Interviewer: The target is an anti-sigma-factor antagonist from Desulfonatronovibrionaceae: MQGEENQLVLKIDQNIVSANAKEIKEKLKESIPQESGTLVVDLGQVDQVDSIGVGVLIATFNSLKKEGKGFKLVNVDDNLYNLFQVMRLNKHFEIEGKN

The starting binder is a nanobody of 125 residues: QVQLVESGGGLVQAGGSLRLSCAASGSVRIILQTGWYRQAPGKQRELVAAIDFNGRTNYADSVKGRFTISRGNAKNTVYLQMNSLSVEDTAVYYCAALVLEDDDEDGSIYEYAYWGQGTQVTVSS

Backbone model:
Amino acid sequence: MQGEENQLVLKIDQNIVSANAKEIKEKLKESIPQESGTLVVDLGQVDQVDSIGVGVLIATFNSLKKEGKGFKLVNVDDNLYNLFQVMRLNKHFEIEGKN
Amino acid sequence: QVQLVESGGGLVQAGGSLRLSCAASGSVRIILQTGWYRQAPGKQRELVAAIDFNGRTNYADSVKGRFTISRGNAKNTVYLQMNSLSVEDTAVYYCAALVLEDDDEDGSIYEYAYWGQGTQVTVSS
């Protein structure tokens, strides 16, 4: 069985770019586990992230870290996975590619 | 650290064109956004144009249609093509690069801007 970590999964159904950054930031904020735990964000439907979108992701990570909570990205396509690795984001939180 | 070197400034007659270059060197970290800013005497520094790592651009209203920001083949050089220049474009032009930095103390991630030394653009009537 999986460990006892409290996880909440949020699936993002649009690219994370300036035009929708405010909406996505609010969805992420609303999905933060109320107690200790990890926010898992499913990027399977996300093809693009611009500089504003990166800012949304790191702001979410920073907020979770201050509360002792985890942050994890899953189903990340190859191009975004490589981009996040070059940005060294994988040093701060788990990033899983598509199967 | 990222180091930025601007070039291409100078004196030009109104209606003329200049092309500024911004070359980045140093750390191999990805640059989120490179921007051109300008500061005329007695005025605050203002954004002129920016380009992000995906190639998306942003322009000040005062330069739309006249200025074009672009990235060079090497991707560590950014250009500003300035056409139809007027005396109001006279300023020192600065290149700035926005990168992600780690806070070693608390492990957070923050955005940091590196600046060039500036290049003078003077438009004569």

Where do they meet?

Designer: The binder's CDR1 loop lies against target V86 and M87, CDR2 covers target Q48 to S51 plus V54, L83 and M87, and CDR3 reaches the target's helical residues I58, F61, N62 and H92. Numbering is sequential along each chain, not an antibody scheme. All structures here are computed, so every effect on binding is a prediction rather than a measurement.

Interviewer: What does F53D do in the binder's CDR2?

Designer: F53 nestles among target D50, S51, V54, L83 and M87. The variant is expected to be a much weaker binder, with no reliable pose. Aspartate probably suits neither the hydrophobic patch nor the negative charge of target D50.

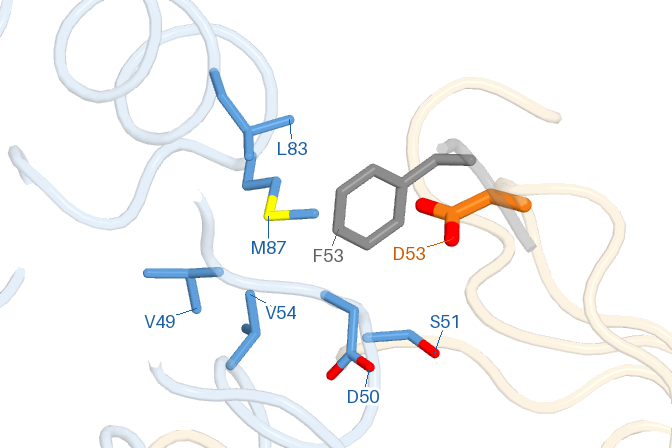
Binder F53D beside target D50, V54, L83 and M87, with the old side chain gray, the new one orange and target residues blue. Each close-up shows one of several predicted models, with close polar atoms joined by dashes; the text follows the consensus of the predictions, so the two can differ.

Interviewer: And I30Y, in CDR1?

Designer: I30 rests on target V86 and M87. The substitution is predicted to improve binding, making this the current lead. Tyrosine keeps both partners, perhaps covering them more fully. Binder R29 gains hydrogen bonds to the backbone of target M87 and R88, while binder L32 leaves M87.

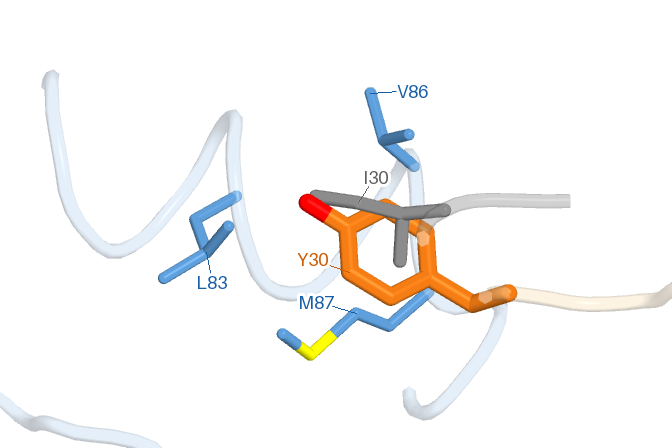
Binder I30Y beside target L83, V86 and M87.

Interviewer: What about D52T, F53T and N54M together?

Designer: Flanking the binder's F53, D52 grazes target D50 and S51, and N54 hydrogen-bonds to the backbone of target V49. The combination is predicted to impair binding severely, and no dependable complex emerges. Losing the ring is a plausible cause, though it isn't isolated.

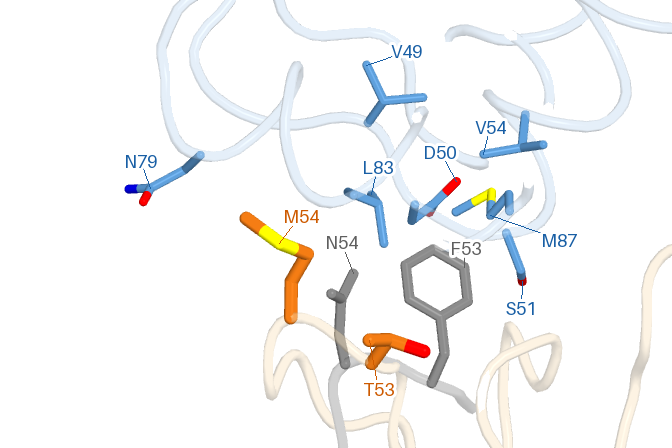
Binder F53T and N54M near target V49, D50, L83 and M87.

Interviewer: F53Y puts a different ring on the patch around target V54 and M87. How does it fare?

Designer: It is expected to be a weaker binder. Tyrosine retains the packing and adds a hydrogen bond to target V49's backbone, but binder D52 now lies near the like-charged target D50. That repulsion, or the cost of burying a hydroxyl, may outweigh the bond.

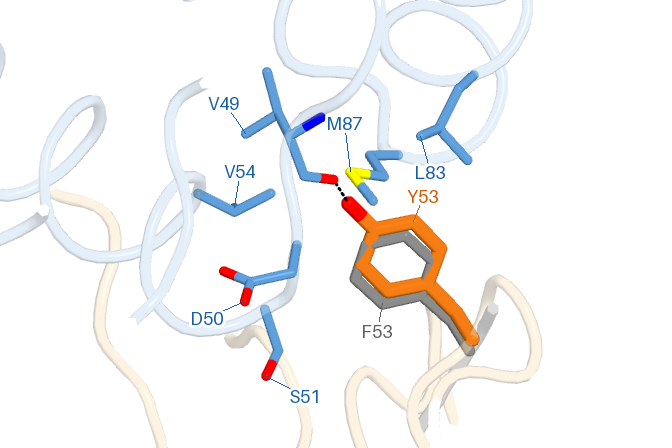
Binder F53Y beside target V49, D50, V54 and M87.

Interviewer: What happens with R29I, I109V and E111Q?

Designer: R29 hydrogen-bonds to target M87, R88 and H92. In CDR3, I109 contacts target I58, F61, N62 and H92, while E111 skims target S51 and G55. Predicted binding is essentially unchanged, so the current lead stays. I29 lies against target M87 and R88, V109 keeps the old contacts, and Q111 bonds to target S51's backbone and touches I58. Gains and losses may cancel.

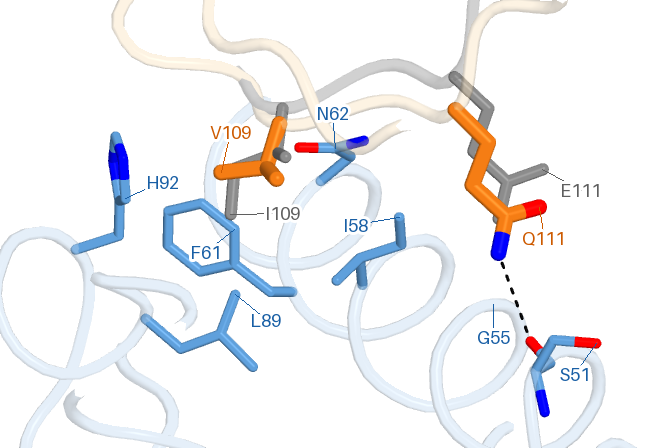
Binder I109V and E111Q near target S51, I58, F61 and H92.

Interviewer: And F53L, replacing the ring that meets target V54, L83 and M87?

Designer: That is expected to be a far weaker binder, and its placement is uncertain. Since leucine is also hydrophobic, the patch seems to need the ring's size and flat shape.

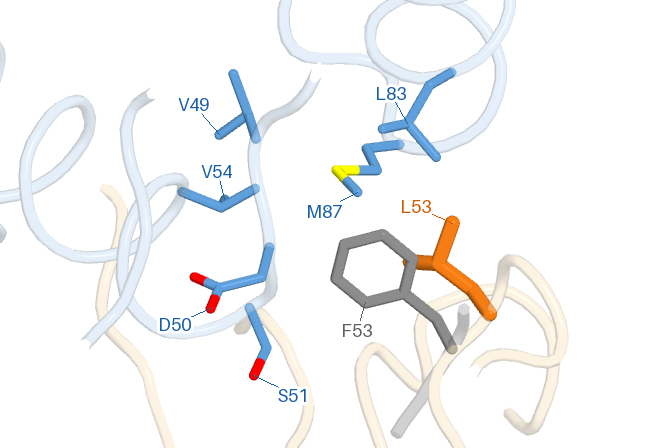
Binder F53L beside target V54, L83 and M87.

Interviewer: How about D52K with R56Y, both in CDR2?

Designer: D52 lightly touches target D50 and S51, and R56 hydrogen-bonds to target Q48. The pair is predicted to impair binding greatly. Lysine might seem to complement target D50, but without a trustworthy pose, contacts cannot explain the result.

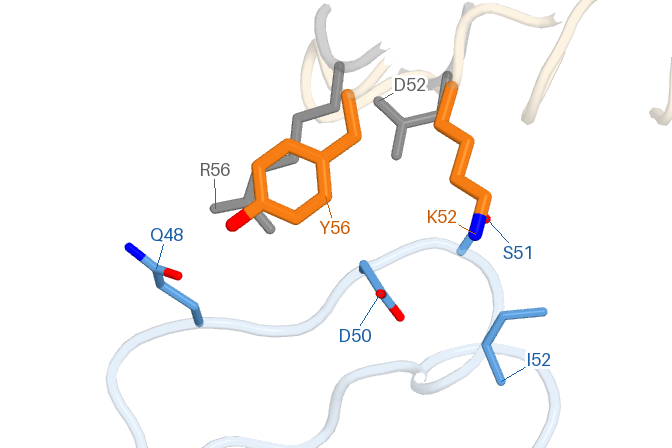
Binder R56Y and D52K, laid onto the earlier design's pose, near target Q48, D50 and S51.

Interviewer: What of F53V with G107L?

Designer: F53 occupies its hydrophobic patch, and the backbone of G107, in CDR3, hydrogen-bonds to target H92. This variant is expected to be a much weaker binder, with no settled position. That fits the earlier losses of the ring, although G107L may contribute.

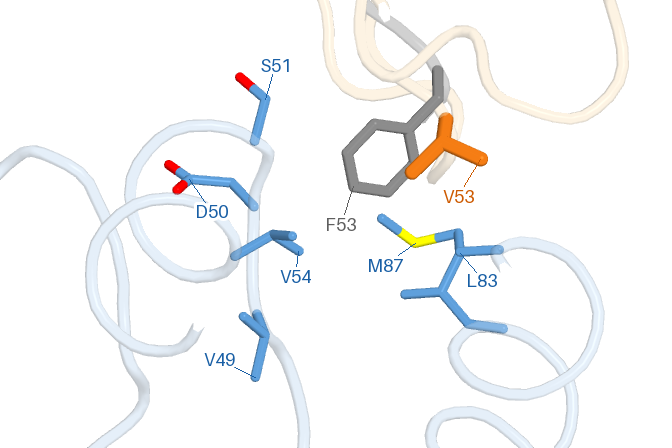
Binder F53V beside target V54, L83 and M87.

Interviewer: L100, in CDR3, leans on target I58 and M87. What does L100E do?

Designer: It is predicted to impair binding sharply, leaving no credible complex. Glutamate would probably have to shed water against those nonpolar side chains with nothing to balance its charge.

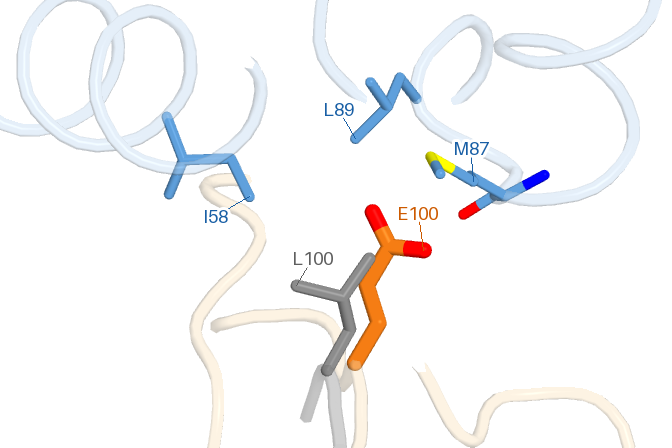
Binder L100E, laid onto the earlier design's pose, near target I58, M87 and L89.

Interviewer: Suppose R29I and I109V come with R56T.

Designer: R29 bonds to target M87, R88 and H92, R56 bonds to target Q48, and I109 sits against target I58, F61 and H92. The variant is expected to be a stronger binder, and all three substitutions carry forward. I29 rests on target M87 and R88, V109 loses target F61, and T56 has no lasting partner. Binder N54 releases target V49, while binder D52 gains hydrogen bonds to target S51 despite nearing D50. The other two substitutions gave no gain alongside E111Q, so R56T may help CDR2 resettle, but it isn't tested alone.

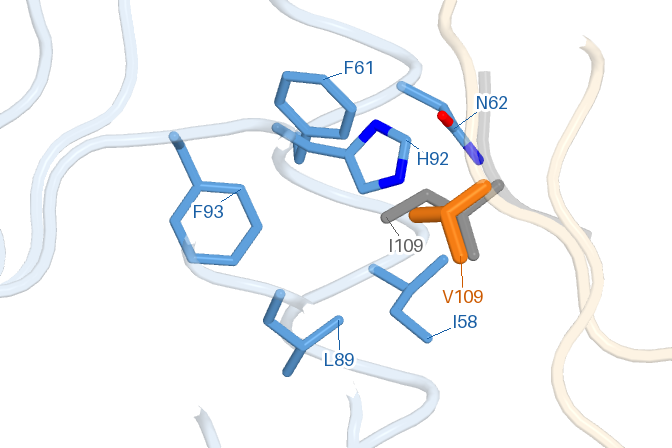
Binder I109V beside target I58, F61, N62 and H92.

Interviewer: Y30 covers target V86 and M87, and D52 now bonds to target S51. What about Y30R with D52T?

Designer: Together they are predicted to impair binding heavily. R30 bonds to target M87's backbone, and T52 simply rests against target S51. Lost aromatic packing and lost hydrogen bonds could both matter.

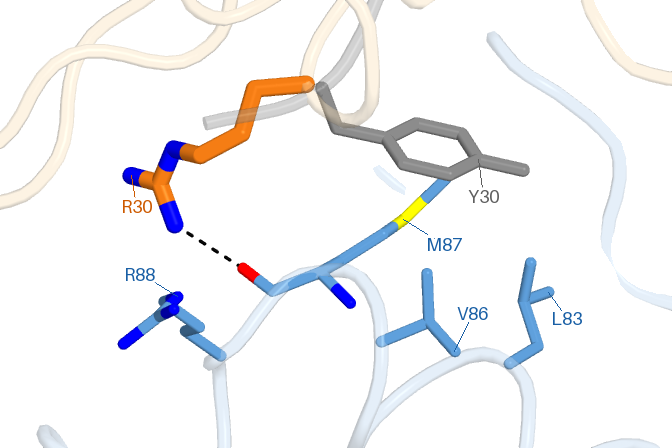
Binder Y30R beside target V86, M87 and R88.

Interviewer: And Q33H, where CDR1 just brushes target S51?

Designer: Expected binding is about the same, and the substitution isn't kept. Histidine makes equally faint contact, so the position probably contributes little with either residue.

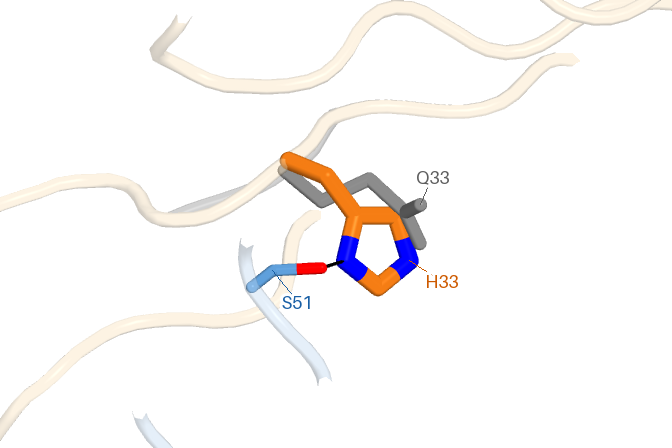
Binder Q33H beside target S51.

Interviewer: What comes of L100G with Y110R?

Designer: L100 contacts target I58 and M87, while Y110, also in CDR3, has no consistent partner. The result is expected to be a far weaker binder and cannot be placed reliably. Like glutamate, glycine presumably forfeits leucine's hydrophobic packing, though Y110R could also disturb the loop.

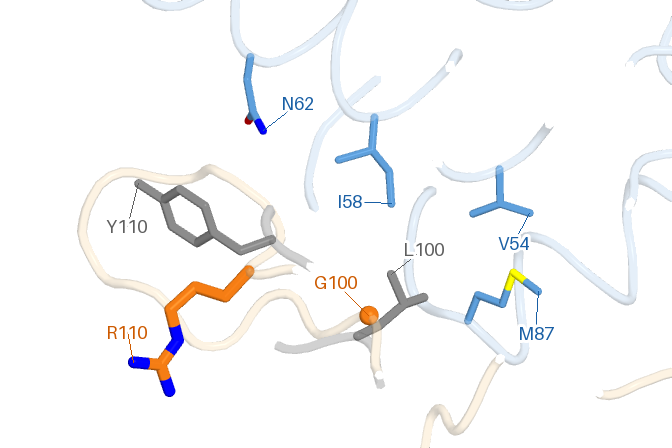
Binder L100G and Y110R, laid onto the earlier design's pose, near target I58, N62 and M87.

Interviewer: How do V28I and S108Y fare?

Designer: V28, in CDR1, makes no sustained contact, and S108, in CDR3, grazes target N62, K65 and H92. The pair is predicted to improve binding and joins the current lead. Y108 lies across target N62 and K65, and binder F53 adds target V49. Because I28 still lacks a partner, tyrosine's broader surface is the likelier cause, though that is unproven.

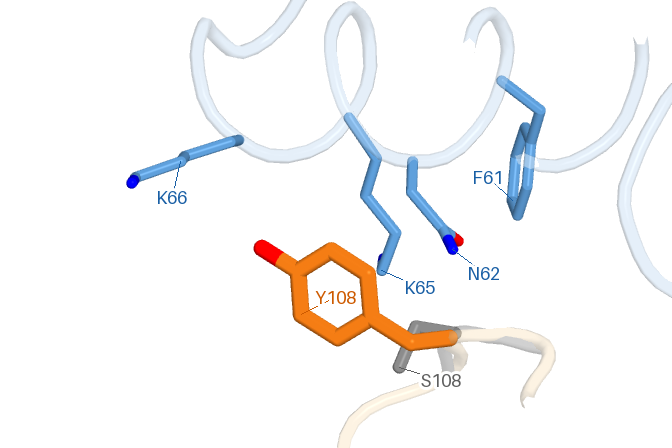
Binder S108Y beside target F61, N62, K65 and K66.

Interviewer: V109 now touches target I58, F61 and H92, with a backbone bond to N62. What does the reversal V109I do?

Designer: Predicted binding holds level, so valine stays. Isoleucine makes the same contacts, suggesting that either branched hydrophobic residue fits.

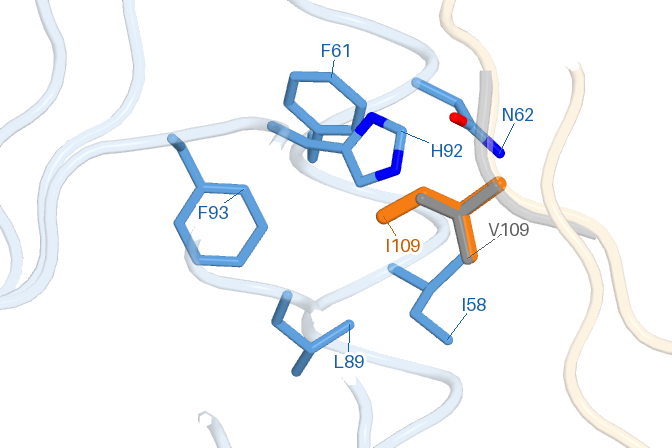
Binder V109I beside target I58, F61, N62 and H92.

Interviewer: And D104P, G107L and Y108W, all in CDR3?

Designer: D104 forms a salt bridge with target K91, G107 bonds to target H92, and Y108 covers target N62 and K65. This is expected to be a much weaker binder. P104 loses the bridge and W108 makes only glancing contact. L107 settles against target I58, F61, L89 and H92, while binder L100 leaves I58. The loop appears to rearrange, at a cost that its new bonds to target K65 don't repay.

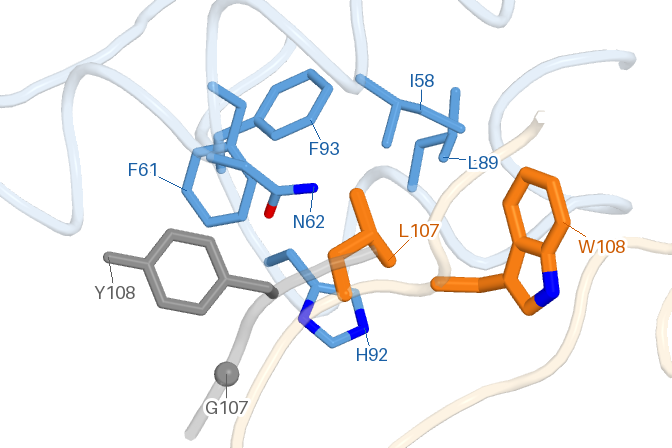
Binder G107L and Y108W near target I58, F61, N62 and H92, with the old binder laid onto the new pose.

Interviewer: What about I29W, N54H and D102W?

Designer: I29 touches target R88, and N54 skims target V49 and D50. D102, in CDR3, forms a salt bridge with target K91 and a hydrogen bond with H92. The set is predicted to impair binding severely. W29 keeps target R88, H54 bonds to target V49's backbone, and W102 lies on target R88 and H92. Packing probably cannot replace D102's polar contacts, and binder D52 also loses its bonds to target S51.

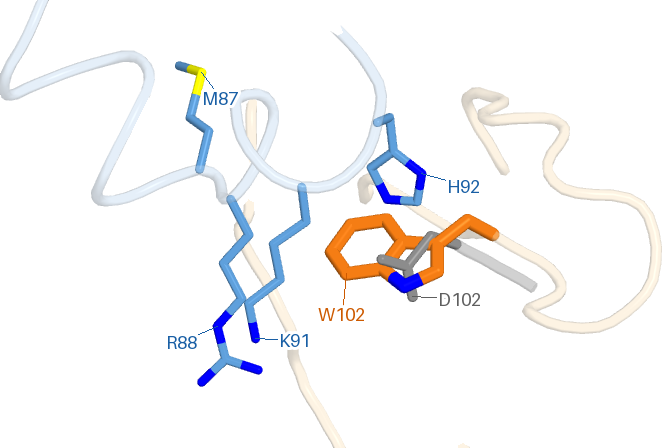
Binder D102W beside target R88, K91 and H92.

Interviewer: How does a variant with L32D, N54Y and E111L compare?

Designer: L32, in CDR1, rests on target V54. N54 brushes target V49 and D50, and E111 brushes target S51, G55 and I58. It is expected to be a far weaker binder, with no convincing pose. A charge beside target V54 may be responsible, but the three effects can't be separated.

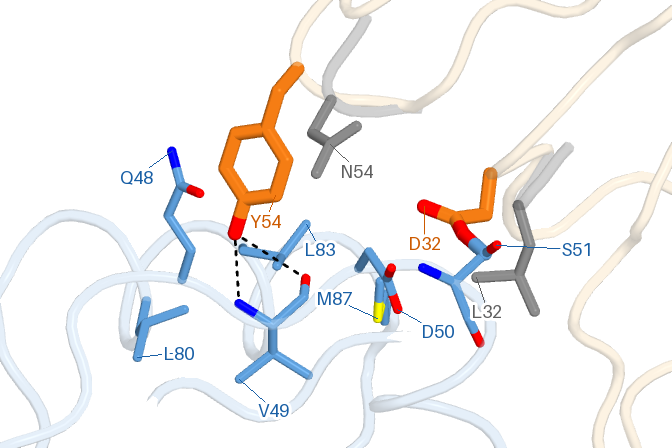
Binder N54Y and L32D near target V49, D50, S51 and M87.

Interviewer: And L32Q, D52H and V109N?

Designer: L32 meets target V54, D52 bonds to target S51, and V109 sits against target I58, F61 and H92. These substitutions are predicted to impair binding greatly, and the complex is left unresolved. Making two hydrophobic contacts polar while replacing the aspartate likely removes several supports at once.

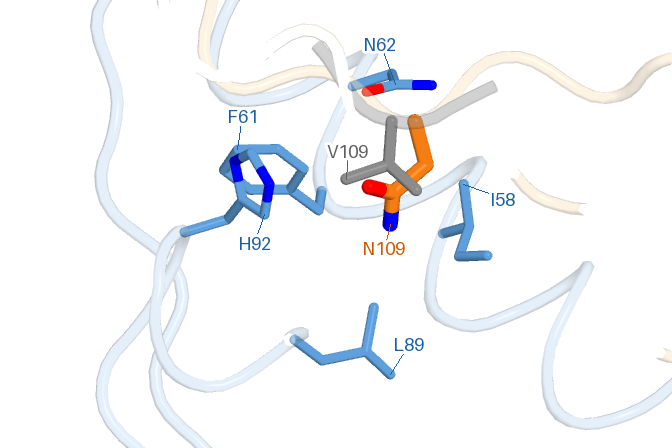
Binder V109N, laid onto the earlier design's pose, near target I58, F61 and H92.

Interviewer: Which design comes out best overall?

Designer: The one carrying V28I, R29I, I30Y, R56T, S108Y and I109V. It has a confidently modelled interface and is expected to be a much stronger binder than the start. Its sequence is: QVQLVESGGGLVQAGGSLRLSCAASGSIIYILQTGWYRQAPGKQRELVAAIDFNGTTNYADSVKGRFTISRGNAKNTVYLQMNSLSVEDTAVYYCAALVLEDDDEDGYVYEYAYWGQGTQVTVSS

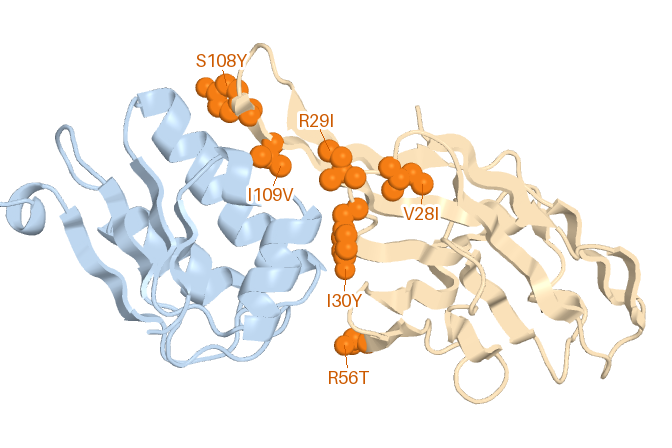
The whole final complex, with the target pale blue, the binder pale orange and side chains that differ from the start as orange spheres.

Interviewer: So what does this target want from a binder?

Designer: The predictions favor a hydrophobic center. The clearest preferences are phenylalanine at binder position 53, against target V54, L83 and M87, tyrosine at 30, over target L83, V86 and M87, and leucine at 100, on target I58 and M87. Valine or isoleucine serves at 109, against target I58, F61 and H92.

Support for the surrounding positions comes from combined substitutions and is less certain. The favored design has binder L32 on target V54, Y108 on target N62 and K65, D52 bonded to target S51, G107 bonded to target H92, and the acidic D102 and D104 paired with target K91.

The predictions argue against removing the ring at binder position 53 or adding a hydroxyl to it, putting charge into the hydrophobic contacts, and trading CDR3's salt bridges and glycine for bulk.